Mutating a helical minibinder against a bacterial activator domain

The target is a bacterial transcriptional activator domain-containing protein from Actinomycetes.

Target sequence: MRHLAMSYARSGRTGDAEALFVRLLMLDPYDERVHRSRVRTLLRAGRHGEARRAFARWAHAMAEIDAPVPDAEMLPARALPPPL

Starting binder sequence: SPIYSARELRSAIIETEQDIEAVKADIKEVKAALKEVRAAGKTEETEKEEIKLEWKLKYLQRKLARLKEDLAYYEKALAAL

All structures and outcomes below are computed predictions, and none has been checked by experiment.

The first mutant, R62W/R66M, is predicted to weaken binding greatly. In the parent, the best design so far, R62 on the binder's second helix forms salt bridges with target D28 and D31, while R66 lies against the like-charged target R33. The mutant cannot be placed reliably. Losing the salt bridges is a plausible cause, but the two mutations are not separated.

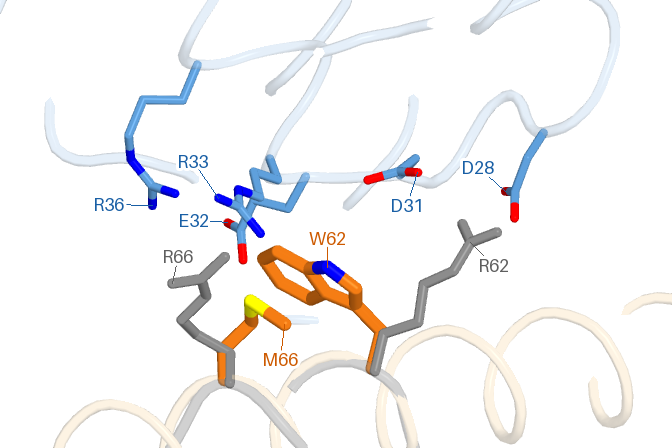
R62W/R66M laid onto the parent's pose, with old side chains gray, new ones orange, and target residues including D28, D31 and R33 blue. The close-ups each come from a single predicted structure, whose polar contacts are dashed; the description keeps to bonds found in a majority of the models.

With K56Y, computed binding goes down sharply. The parent's lysine rests against target I65 and hydrogen-bonds to the backbone of target D66. The mutant's placement is uncertain, but a rigid ring probably cannot reproduce both contacts as the flexible lysine does.

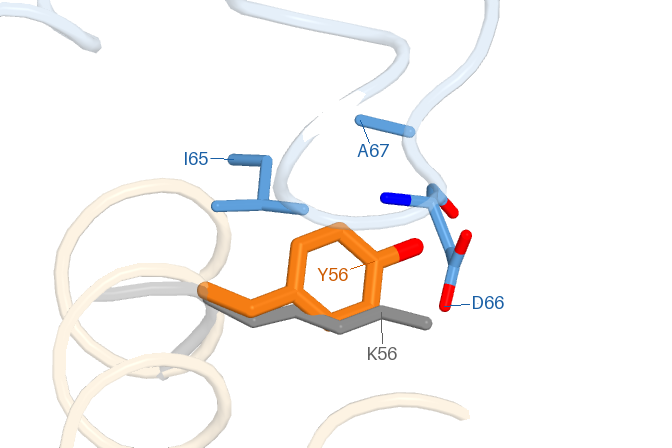
K56Y on the parent's pose, beside target I65, D66 and A67.

W55F/K58R underperforms in silico. Binder W55 covers target D28, P29 and Y30 in a loop, and K58 pairs with target D28. Arginine keeps the charge, so the smaller ring is a natural suspect, though with paired mutations and no dependable structure this is conjecture.

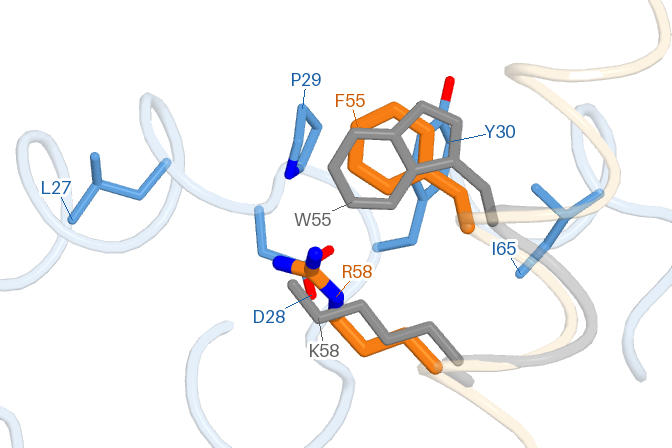
W55F/K58R with target D28, P29 and Y30.

K56R/Y59F is predicted to weaken binding. The parent's Y59 lies against target E32, M62, I65 and A67 and hydrogen-bonds to E32. Phenylalanine lacks the hydroxyl for that bond, and arginine reshapes the tip of binder residue 56. Either could matter, and no clear binding mode emerges.

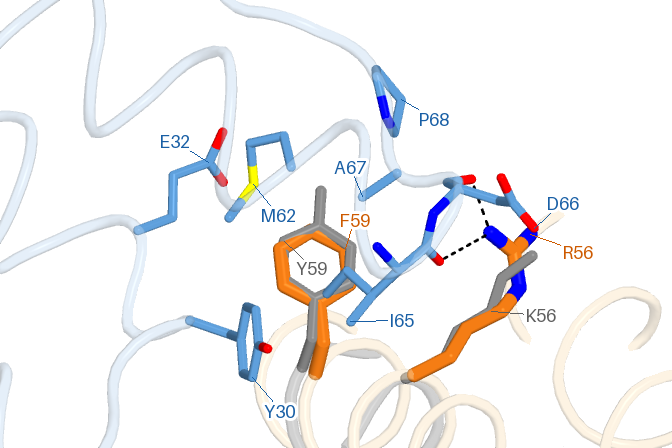
K56R/Y59F with target E32, M62, I65 and D66.

For K52R/Y59A/R62L, computed binding falls steeply. The parent's K52 leans on target I65 and forms a salt bridge with target D66. Arginine could preserve that pairing, but the other mutations remove the ring at binder position 59 and the charge facing target D28 and D31. The complex becomes uncertain, and the loss cannot be apportioned.

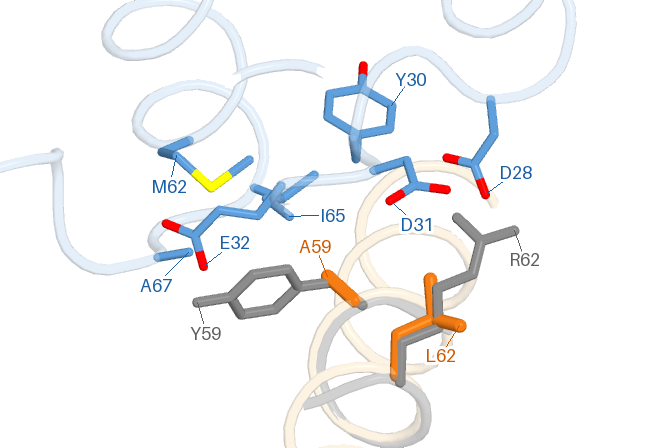
K52R/Y59A/R62L on the parent's pose, showing positions 59 and 62 near target D28, D31, E32 and M62.

K52N/K56E/E69Y underperforms by a wide margin in silico. Both binder lysines beside target D66 are replaced, one by an acid that may repel it, whereas binder E69 only grazes target R33. The lysines seem the likelier explanation, although no trustworthy structure supports this.

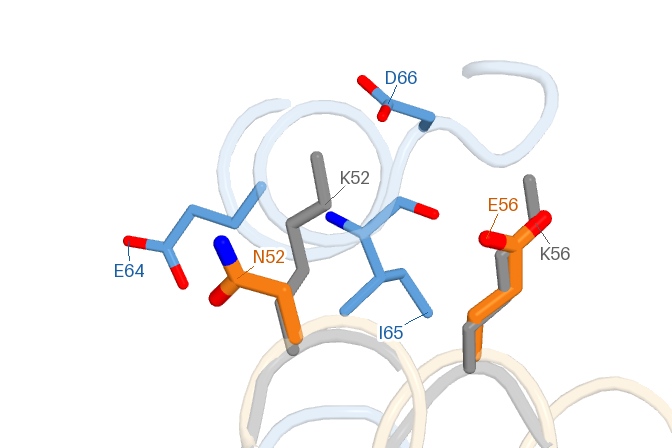
K52N/K56E/E69Y on the parent's pose, showing positions 52 and 56 near target E64, I65 and D66.

R62Y is predicted to weaken binding substantially, and the binder finds no convincing position. Tyrosine can donate a hydrogen bond but cannot replace the salt bridges to target D28 and D31. This single mutation suggests that the acidic patch needs a positive partner.

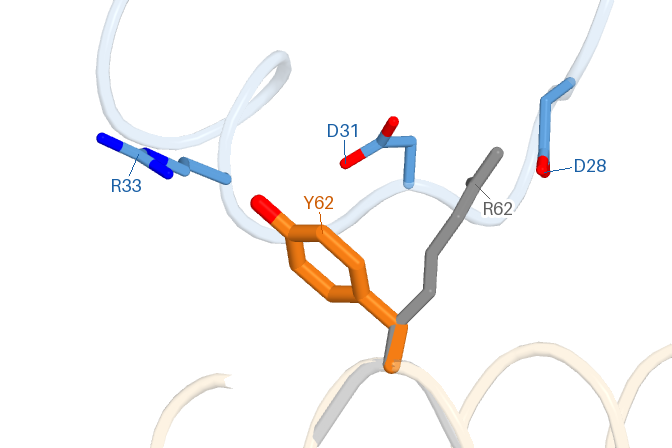
R62Y on the parent's pose, facing target D28, D31 and R33.

With E8Q/A22G/R66E, computed binding goes up. Binder E66 turns the repulsion with target R33 into a salt bridge, though it now sits near the like-charged target D31. On the first helix, Q8 gains contact with target L80, while position 22 still makes no lasting contact. Relieving the repulsion plausibly helps, but no mutation is isolated. This mutant becomes the parent.

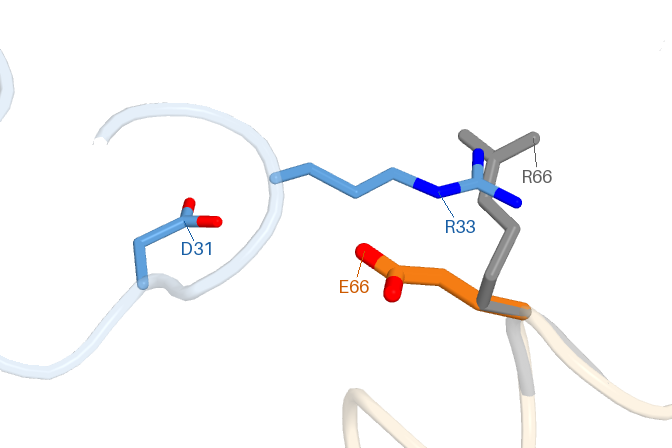
R66E beside target D31 and R33, with the old binder laid onto the new pose.

Q8N/Y74W leaves computed binding essentially unchanged. Binder Q8 and Y74 both touch target L80, and Y74 also hydrogen-bonds to its backbone. Neither replacement holds on to the target, so these contacts appear dispensable. The parent is kept.

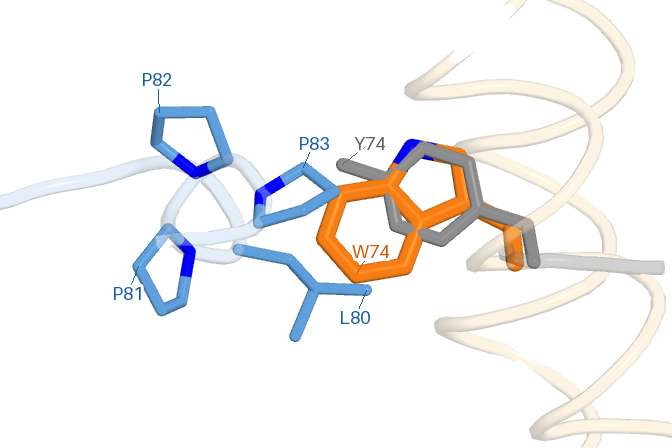
Y74W beside target L80, P81, P82 and P83.

W55V underperforms severely in silico. Valine is too small to span target D28, P29 and Y30 as tryptophan does, and the mutant has no well-defined placement. Together with W55F, this suggests that the loop wants a broad aromatic face.

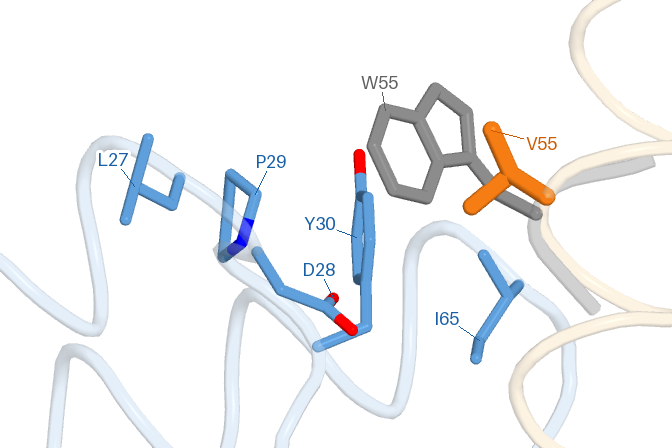
W55V with target D28, P29 and Y30.

Y4F/E15Q is predicted to strengthen binding. The parent's Y4, in a loop, touches target L80 and hydrogen-bonds to the backbone of target P81, while E15 brushes target A79. Neither new residue keeps a stable contact, but binder E69 gains a salt bridge with target R33. The local contacts do not explain the gain, which may be indirect. Both mutations carry forward.

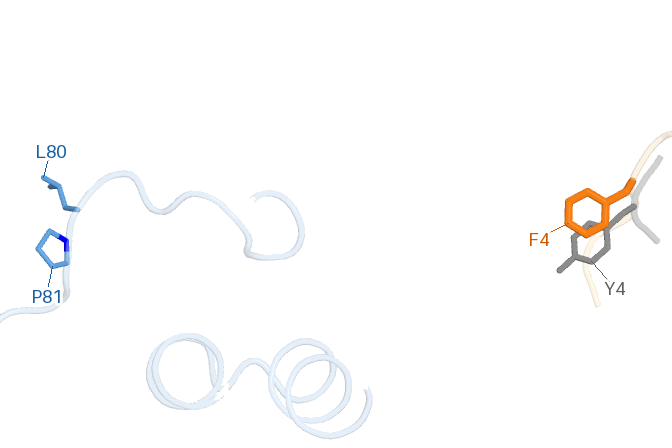
Y4F near target L80 and P81.

With Y59F alone, computed binding goes down. The ring still sits against target E32, M62, I65 and A67, but the hydrogen bond to E32 is gone. Because the packing survives, the hydroxyl itself appears to contribute.

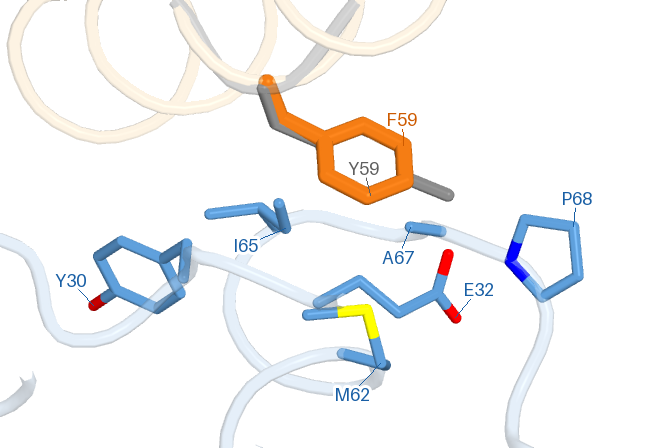
Y59F among target E32, M62, I65 and A67.

K52A is predicted to weaken binding considerably. Alanine gives up the salt bridge with target D66 and only skims target E64 and I65. The binder shifts, and its K56 pairs with target D66 instead. That substitute evidently falls short, suggesting that K52 helps hold the helix in place.

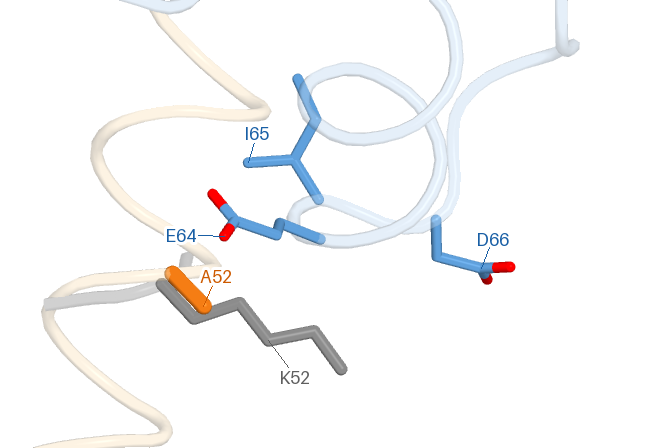
K52A near target E64, I65 and D66.

K56E/K58R/E69P underperforms heavily in silico. Glutamate again replaces the lysine that bonds to the backbone of target D66, while arginine retains the charge facing target D28. Proline removes the salt bridge to target R33 and may distort the binder's helix. With the complex unresolved, no single cause stands out.

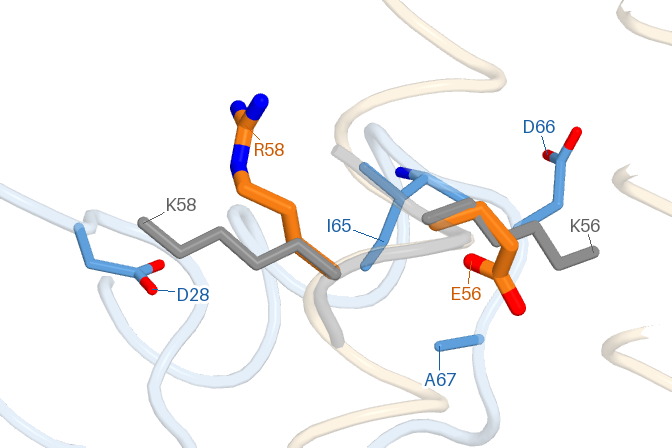
K56E/K58R/E69P on the parent's pose, showing positions 56 and 58 near target D28, I65 and D66.

E66Y outperforms the parent in silico. The glutamate pairs with target R33 but sits uncomfortably near target D31. Tyrosine lies against both and hydrogen-bonds to D31, so a neutral polar ring seems to suit this mixed-charge spot better than either charge. The gain comes despite losing the salt bridges from binder positions 66 and 69 to target R33, and from binder K58 to target D28. This mutant is the new parent.

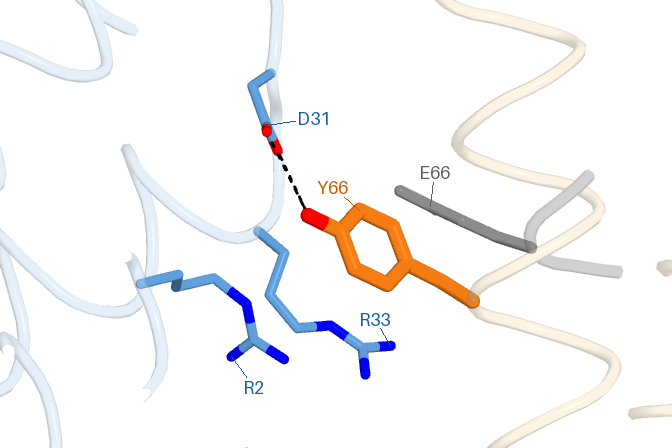
E66Y with target R2, D31 and R33.

Computed binding drops markedly with K56V. Valine still touches target I65 but loses the hydrogen bond to the backbone of target D66, and binder Y59 no longer packs against target E32. Hydrophobic contact alone seems insufficient here without lysine's reach and amino group.

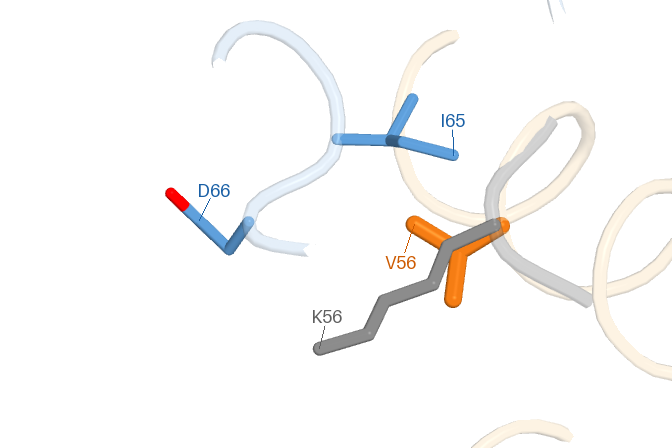
K56V beside target I65 and D66.

K56P/R62P/Y66W is predicted to weaken binding drastically. The prolines remove the binder's links to target D66, D28 and D31 and probably disrupt the helix, while tryptophan lacks the hydroxyl that bonds to target D31. No credible complex results, so little can be concluded about tryptophan itself.

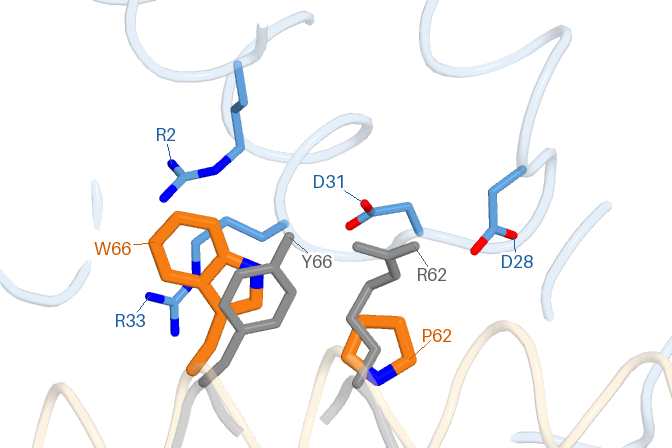
K56P/R62P/Y66W on the parent's pose, showing positions 62 and 66 near target D28, D31 and R33.

Y59Q/D70E falls far below the parent in computed binding. Glutamine can hydrogen-bond but has no ring to lay against target M62, I65 and A67. Glutamate lengthens binder D70, which forms a salt bridge with target R33. The lost ring is the likelier cause, though the placement is doubtful and the mutations are confounded.

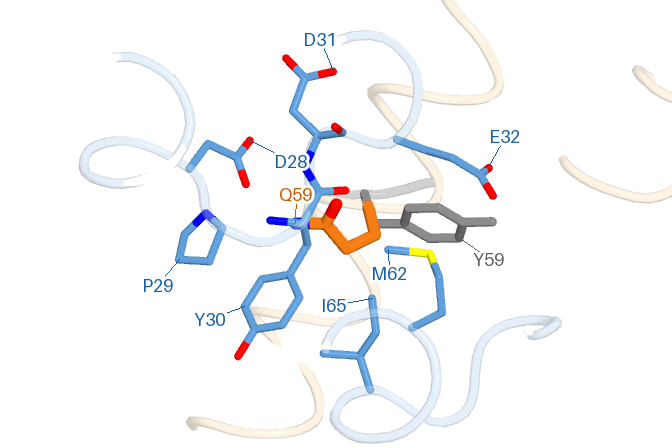
Y59Q/D70E on the parent's pose, showing position 59 near target E32, M62 and I65.

The best design is the E66Y mutant, which carries Y4F/E8Q/E15Q/A22G/R66Y relative to the start. It far outperforms the starting binder in silico, and its interface is predicted with confidence.

Final binder sequence: SPIFSARQLRSAIIQTEQDIEGVKADIKEVKAALKEVRAAGKTEETEKEEIKLEWKLKYLQRKLAYLKEDLAYYEKALAAL

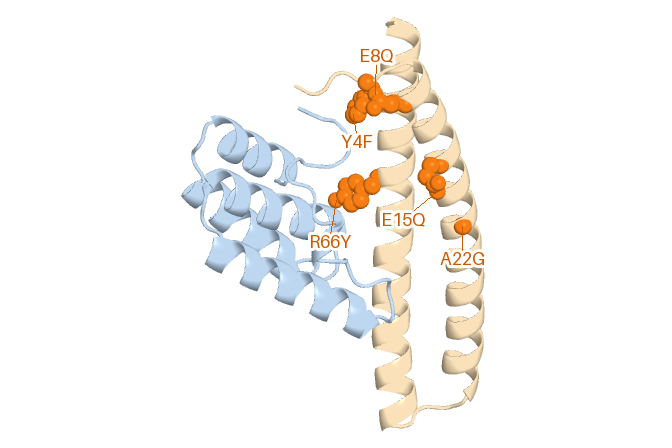
The final complex, with the target pale blue, the binder pale orange, and side chains that differ from the start as orange spheres.

For this target, the predictions favor an interface carried by the binder's second helix. They favor lysines at 52 and 56, both against target I65 and reaching the side chain and backbone of target D66, respectively. Position 55 suits a large aromatic over target D28, P29 and Y30. Position 59 suits tyrosine, with its ring on target M62, I65 and A67 and its hydroxyl on target E32. Arginine at 62 matches target D28 and D31, and tyrosine at 66 spans target D31 and R33. Binder D70 pairs with target R33 and binder Y73 touches target P83, though neither is tested alone.

The predictions disfavor shrinking K52 or W55, replacing K56, removing the hydroxyl of Y59 or neutralizing R62. Acids near target D66 and prolines in the helix also look risky, although they appear only in combined mutants. The contacts with target L80 and P81, and the salt bridge from binder K58, seem to leave more room for change.